Designing a minibinder against adenosylmethionine decarboxylase

The target was adenosylmethionine decarboxylase from Acidobacteriota, possibly a single domain of it.

Target sequence: MVIREAPILYSVDLGECEALAALKPEDIIATFASALERAGATVVQTLSHAYPGAGLTSVLVLRESHAVLHTWPETGTVNIDIFSCSTRLKSLEAVNELSRFLGARQVSVQEIPRADGHSAGVPSQPRA

Starting binder: NNSRATPEEYRAVLERLQALARESARANGIDPDEEFVLGYEDSLQANVDYPAAHSVTVDRLAAFEQLMAQVTRLVMEEFAKLRQ

Predicted starting complex, target first:
């Protein structure tokens, strides 16, 4: 329960997800939720919107954080954000599980630490 | 189909969601300047960047905003429970 570190944002892009087009949105969501719980999160609620023929946005509200999933079946791409106030290593374990489920052949991970409370005014760096 | 959203429309969505995050924090007794809220605002920037990178339609961006507004309220409610 103790949150002592500044939050970390894990920004993940999965490319060439070979299984994506054949998977049902609910199976993708359930798999990610299970992976997050195995990684030590408590999933409080899931909120989702499926765009017929165009993909899925799903947010998993966790006890002390949230995770967002976007799928883009037309390009085989999945974006994942995990905003975490706990251990970084567990978040990447959940990402790896989902990556295998999706059959991703390309993975890009950025860890974006939040500036500490003493570093007011430091701008975020643009993403690559 | 619907036209593609513009950079100005993405920025407006981000600004509305970040304002809602601060409002939702206050409604739940959370200081909107504490680390959790500031970090949540950063996560909103990241999540607006994804639809922007995919050049989504105005309708898809509107649906995204409605979803994220619900999420924002729930996230602040859940964080407030931890403070109790």
């Amino acid at each position: 329960m103790v949150i002592r570190e500044a939050p970390i944002l894990y920004s993940v892009d999965l490319g060439e997800c070979e299984a994506l087009a054949a998977l049902k949105p609910e199976d993708i969501i359930a798999t990610f939720a299970s992976a997050l719980e195995r990684a030590g999160a408590t999933v409080v609620q899931t909120l989702s919107h499926a765009y017929p023929g165009a993909g899925l946005t799903s947010v998993l509200v966790l006890r002390e954080s949230h995770a967002v999933l976007h799928t883009w079946p037309e390009t085989g791409t999945v974006n994942i954000d995990i905003f975490s106030c706990s251990t970084r290593l567990k978040s990447l374990e959940a990402v790896n599980e989902l990556s295998r489920f999706l059959g991703a052949r390309q993975v890009s991970v950025q860890e974006i630490p939040r500036a500490d409370g003493h570093s007011a005014g430091v701008p975020s760096q643009p993403r690559a | 189909n619907n036209s593609r959203a513009t950079p100005e429309e993405y920025r407006a969505v981000l600004e509305r969601l970040q304002a809602l995050a601060r409002e939702s924090a206050r409604a739940n007794g959370i200081d909107p300047d504490e680390e959790f809220v500031l970090g949540y605002e950063d996560s909103l920037q990241a999540n607006v960047d994804y639809p922007a990178a995919h050049s989504v339609t105005v309708d898809r961006l509107a649906a995204f905003e409605q979803l994220m507004a619900q999420v924002t309220r729930l996230v602040m409610e859940e964080f407030a429970k931890l403070r109790q």

All structures and outcomes were computed rather than measured, with each effect judged by comparing predicted interfaces.

The first variant changed Tyr50 to Arg in the binder's second helix and was predicted to bind better. Tyrosine had hydrogen bonded to target Ser11 and Asp81 while resting against His70 and Asn79. Arginine kept the Ser11 bond and the packing on those two neighbors, and formed salt bridges with target Asp13 and Asp81. A positive charge probably suited this acidic patch, and the variant became the running best.

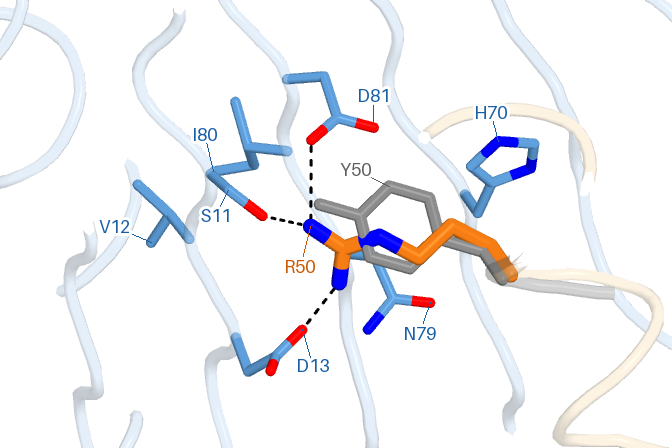
Tyr50 to Arg near target Ser11, Asp13 and Asp81, with the old side chain gray, the new one orange and target residues blue. Each close-up shows one of several predicted models, with close polar atoms joined by dashes; the text follows the consensus of the predictions, so the two can differ.

His54 to Leu, a turn further along the helix, ranked far worse. Histidine had both packed against target Trp72 and hydrogen bonded to it, whereas leucine only packed. Binder Arg50 also lost contact with target His70, suggesting that the disturbance spread to its neighbors.

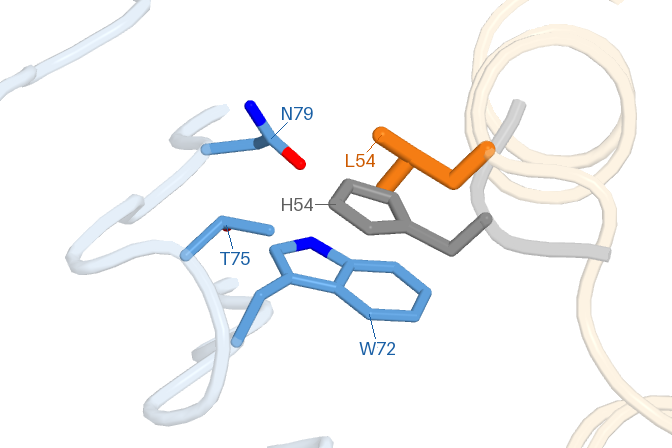
His54 to Leu beside target Trp72, Thr75 and Asn79.

Changing Val71 to Arg in the third helix was computed to be highly unfavorable. Valine had sat against target Val59, in a hydrophobic stretch of the sheet. The variant could not be placed reliably on the target, so its contacts were unknown, but a long, charged side chain plausibly did not fit there.

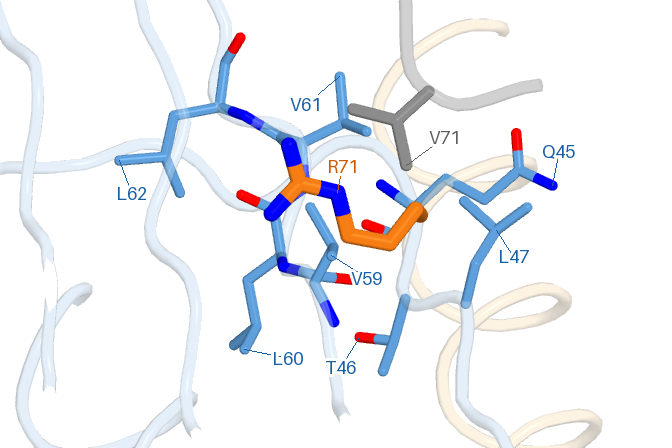
Val71 to Arg, overlaid on the earlier design's pose, near target Leu47, Val59 and Val61.

Ala53 to Arg, in the second helix, ranked better. Neither residue made a lasting contact with the target. Elsewhere, binder Phe36 gained target Ser65, binder Val71 gained target Val61, and a hydrogen bond to target His66 passed from binder Ser43 to Asn47, while some other packing was lost. Extra positive charge near the acidic patch may have helped, though the contacts gave no direct explanation. The running best now carried Arg50 and Arg53.

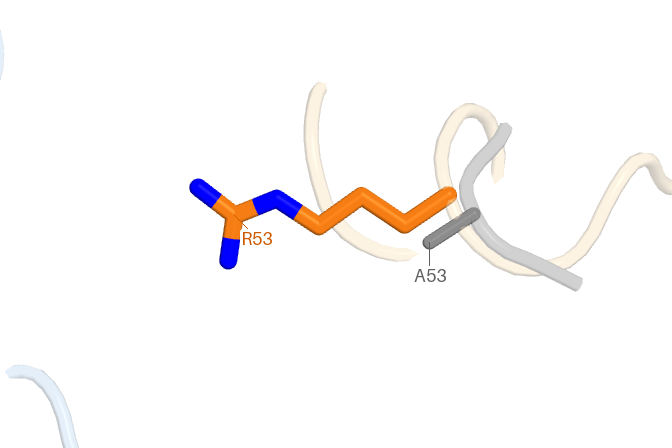
Ala53 to Arg, with no target residue close enough to be drawn.

Pro32 to Glu, in the loop before the second helix, left predicted binding about the same. Neither side chain engaged the target consistently, which probably explained the tolerance. The running best kept proline.

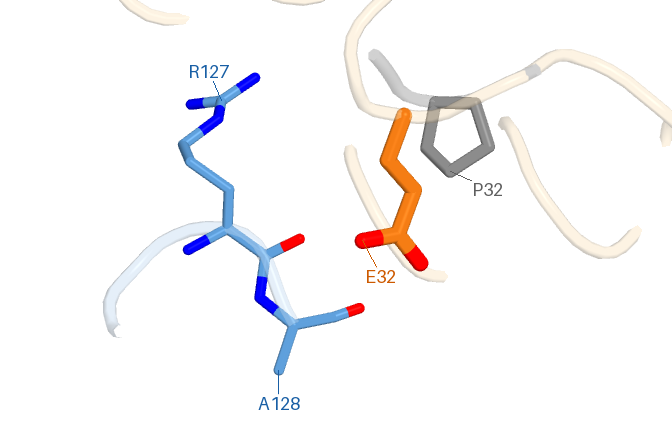
Pro32 to Glu with target Arg127 and Ala128.

Next came Arg50 to Tyr, restoring the original residue with Arg53 present, and it was predicted to bind far more weakly. Tyrosine hydrogen bonded to target Ser11, Asp81 and the Ile80 backbone, but gave up the salt bridges and a bond to the target's Val12 backbone. Binder Arg53 picked up target Asp13, which apparently could not make up for the loss.

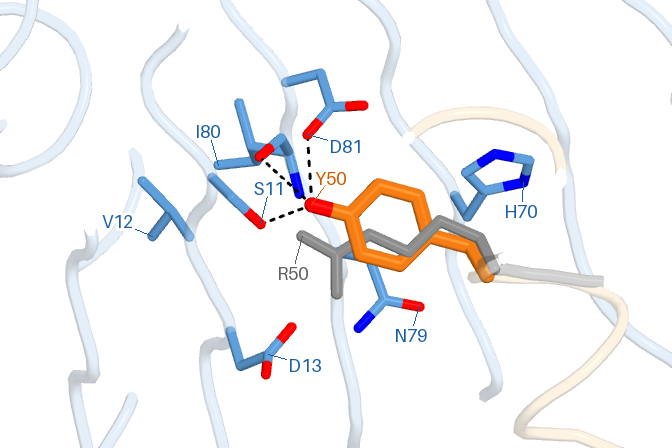
Arg50 to Tyr among target Ser11, Val12, Asp13, Ile80 and Asp81.

The replacement of Ala46 to Asn in the second helix was computed to be roughly neutral. Alanine had only grazed target Leu9 and Asp81, while asparagine leaned on Leu9 and hydrogen bonded to Ser11 and Asp81. The new bonds may have merely repaid the cost of removing water from these polar groups. It was not carried forward.

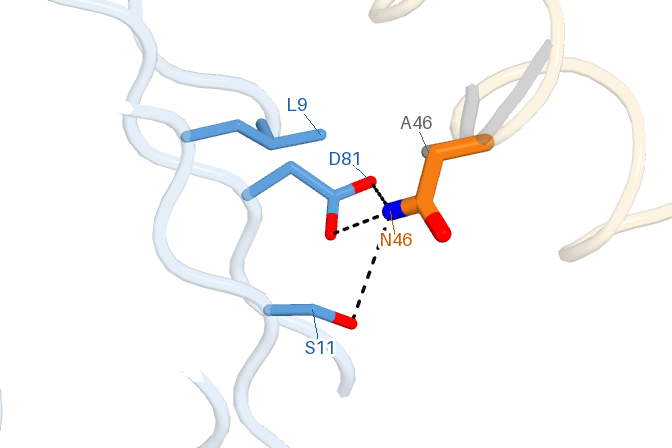
Ala46 to Asn beside target Leu9, Ser11 and Asp81.

Arg60 to Asn, early in the third helix, was predicted to bind worse. Arginine had lain against target Tyr51 and Trp72 and hydrogen bonded to the backbone of target Ala54. Asparagine retained only Tyr51, presumably because it was too short to span the site.

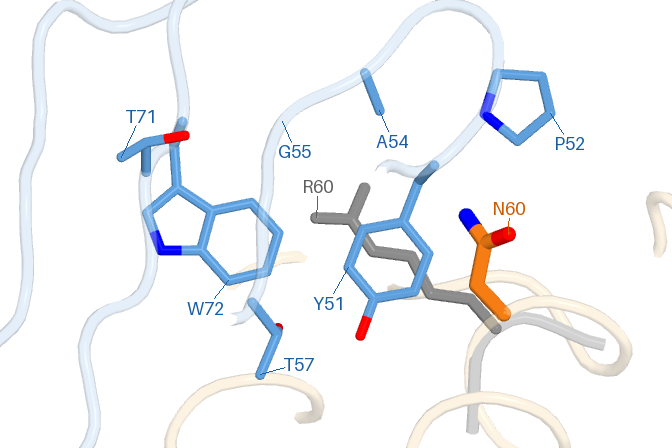
Arg60 to Asn near target Tyr51, Ala54 and Trp72.

Further along that helix, Gln70 to Arg ranked about level with the running best and was not kept. Both side chains rested on target Leu47, and the added charge found no partner, so arginine seemed to offer nothing new.

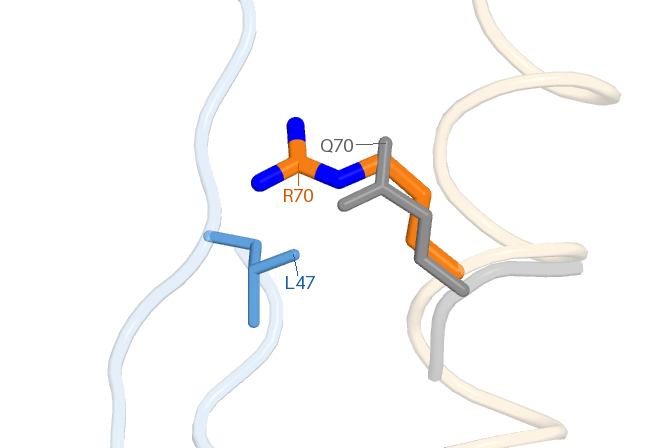
Gln70 to Arg beside target Leu47.

With Leu67 to Tyr, also in the third helix, the design was predicted to bind much worse. Leucine had nestled against target Leu47, Ser48 and Val59. Tyrosine instead contacted target Ser48, His49 and Thr57, hydrogen bonding to the backbone of the first two. The binder shifted, and its second helix lost contacts with target Phe83 and Cys85. The larger ring probably made its new bonds at the expense of the overall fit.

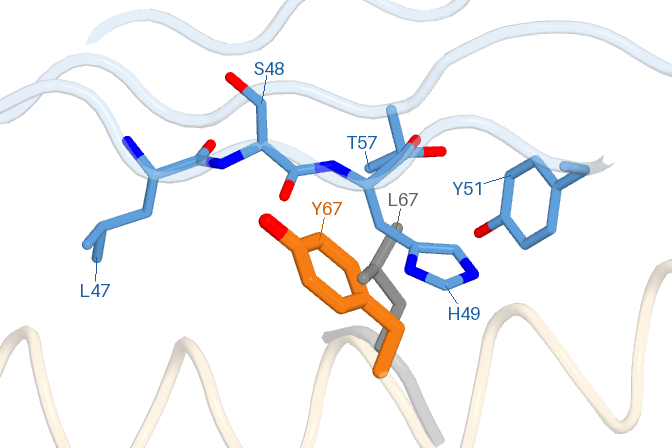
Leu67 to Tyr near target Leu47, Ser48, His49 and Thr57, with the old binder overlaid on the new pose.

Arg50 to Phe was computed to be unfavorable. The ring packed against target His70, Asn79, Ile80 and Asp81 but could make none of arginine's hydrogen bonds or salt bridges, and binder Arg53 again reached for target Asp13. This supported a role for charge at position 50, although the contacts did not explain why phenylalanine cost less than tyrosine.

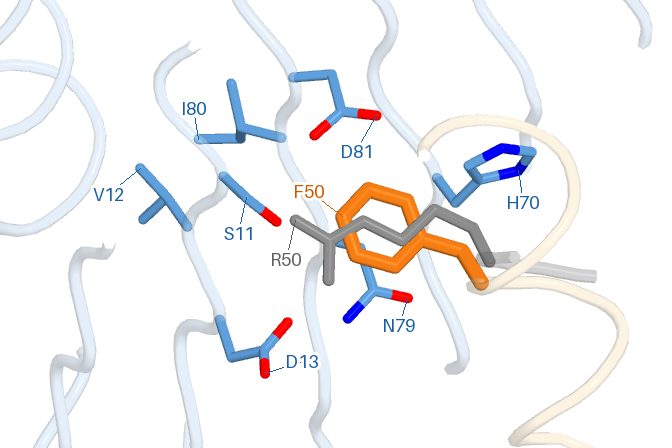
Arg50 to Phe among target Asp13, His70, Asn79, Ile80 and Asp81.

Phe36 to Val, near the start of the second helix, ranked far worse. Phenylalanine had filled a site formed by target Pro7, Ser65, Phe83 and Cys85. Valine touched only target Ala6, and the binder adopted a different pose, suggesting that the large ring had anchored this end of the helix.

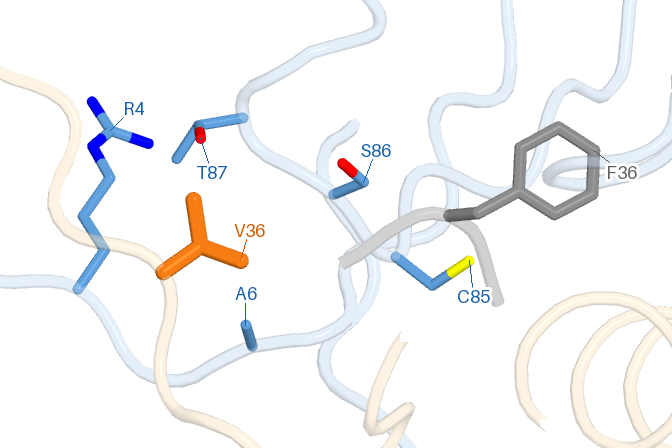
Phe36 to Val near target Arg4, Ala6 and Cys85, with the old binder overlaid on the new pose.

The His54 to Met variant was predicted to bind much more weakly. Methionine lay against target Trp72 just as histidine had, while binder Phe36 and Val75 both lost target Ser65. In this running best, histidine showed no hydrogen bond to Trp72, so losing that bond could not be the explanation. Its flat, polar ring may simply have fitted better than a flexible chain.

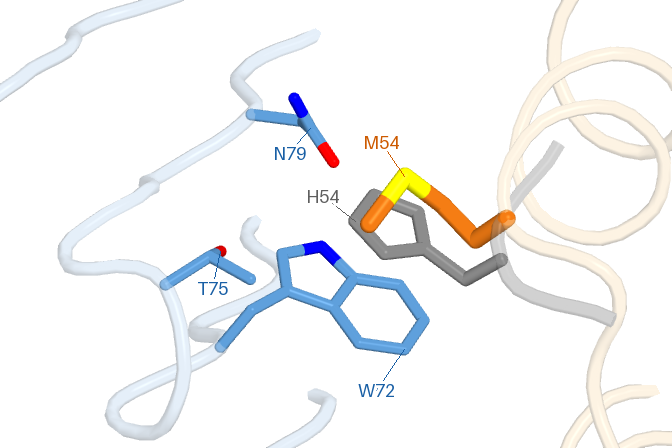
His54 to Met beside target Trp72, Thr75 and Asn79.

Ser43 to Val, in the middle of the second helix, was computed to be strongly unfavorable. Both residues touched target Phe83, but binder Phe36 lost target Ser65 and binder Leu82 lost target Met1. A branched side chain may have crowded the site or suited the helix poorly, though these modest changes did not account for so large an effect.

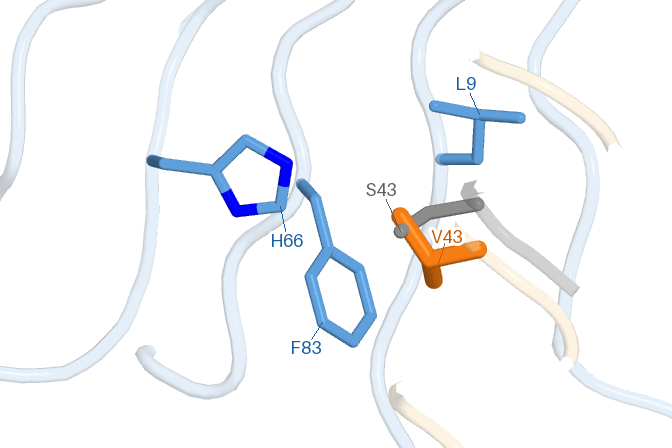
Ser43 to Val near target Leu9, His66 and Phe83.

Changing Arg50 to Ser gave a variant that ranked far worse. Serine reached only target Asn79, with a hydrogen bond and some packing, and left the aspartates behind. The pose shifted and contacts with target Phe83 and Cys85 were lost, even though binder Arg53 bridged to target Asp13. Both reach and charge appeared to matter at position 50.

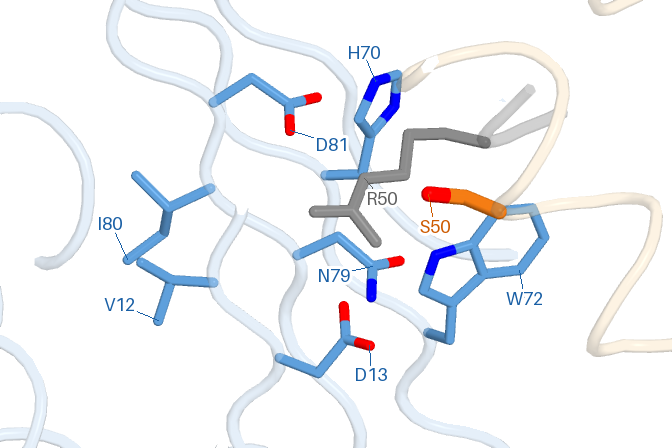
Arg50 to Ser among target Asp13, His70, Asn79 and Asp81.

Arg60 to Ala was predicted to bind more weakly. Like asparagine, alanine held on to target Tyr51 but lost Trp72 and the bond to the Ala54 backbone. Similar results from a polar and a nonpolar replacement pointed to arginine's length as a useful feature.

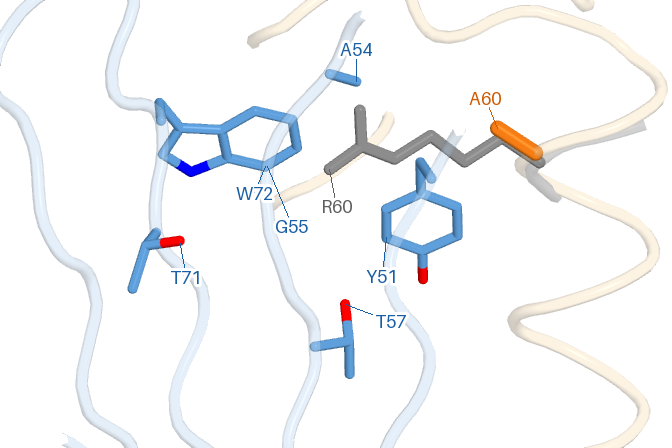
Arg60 to Ala near target Tyr51, Ala54 and Trp72.

His54 to Leu was tried again, now alongside Arg53, and was predicted to bind far worse. Leucine preserved the packing against target Trp72, but binder Arg50 once more lost target His70, and binder Phe64 and Gln70 lost target Thr57 and Leu47, respectively. Hydrophobic contact with the tryptophan was apparently not enough.

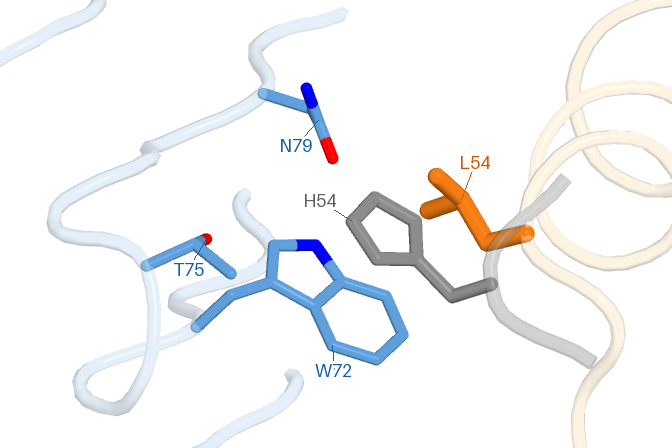
His54 to Leu with target Trp72, Thr75 and Asn79.

Glu78 to Asp, late in the third helix, ranked worse. Glutamate had packed against target Val44, whereas aspartate only brushed it and target Leu62, Arg63 and Glu64. Since the charge was unchanged, the likely cause was aspartate's shorter reach or its weaker preference for helices.

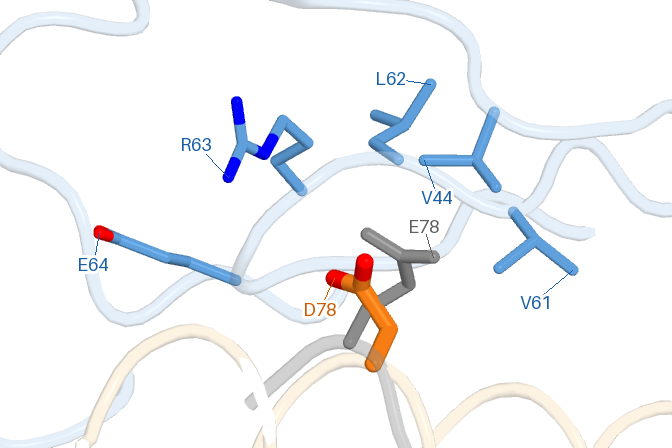
Glu78 to Asp near target Val44, Leu62, Arg63 and Glu64.

The best design overall carried Tyr50 to Arg and Ala53 to Arg. It ranked far better than the starting binder, and its interface was predicted with confidence.

Final binder: NNSRATPEEYRAVLERLQALARESARANGIDPDEEFVLGYEDSLQANVDRPARHSVTVDRLAAFEQLMAQVTRLVMEEFAKLRQ

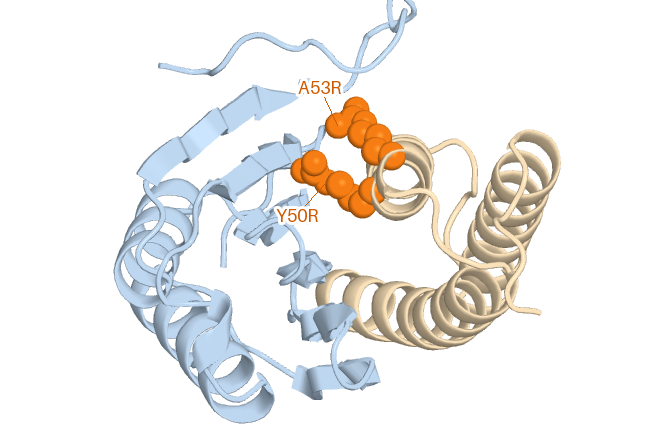
The whole final complex, with the target pale blue, the binder pale orange, and binder Arg50 and Arg53 as orange spheres.

For this target, the predictions favored two helices laid across the sheet, with a long, positive side chain at binder position 50 to pair with target Asp13 and Asp81. A second arginine at 53 was favored too, despite having no steady contact of its own. The rest of the second helix did best with a large aromatic at 36 against target Phe83 and Cys85, a small serine at 43, and histidine at 54 beside target Trp72. On the third helix, the predictions favored arginine at 60 across target Tyr51 and Trp72, aliphatic residues at 67 and 71 over target Leu47, Val59 and Val61, and glutamate at 78 reaching target Val44.

The predictions went against shortening the binder's side chains at 36, 50, 60 or 78, and against neutral rings at 50, valine at 43, leucine or methionine at 54, tyrosine at 67 and arginine at 71. Added charge at 32 or 70 and extra hydrogen bonds from 46 brought no clear predicted gain.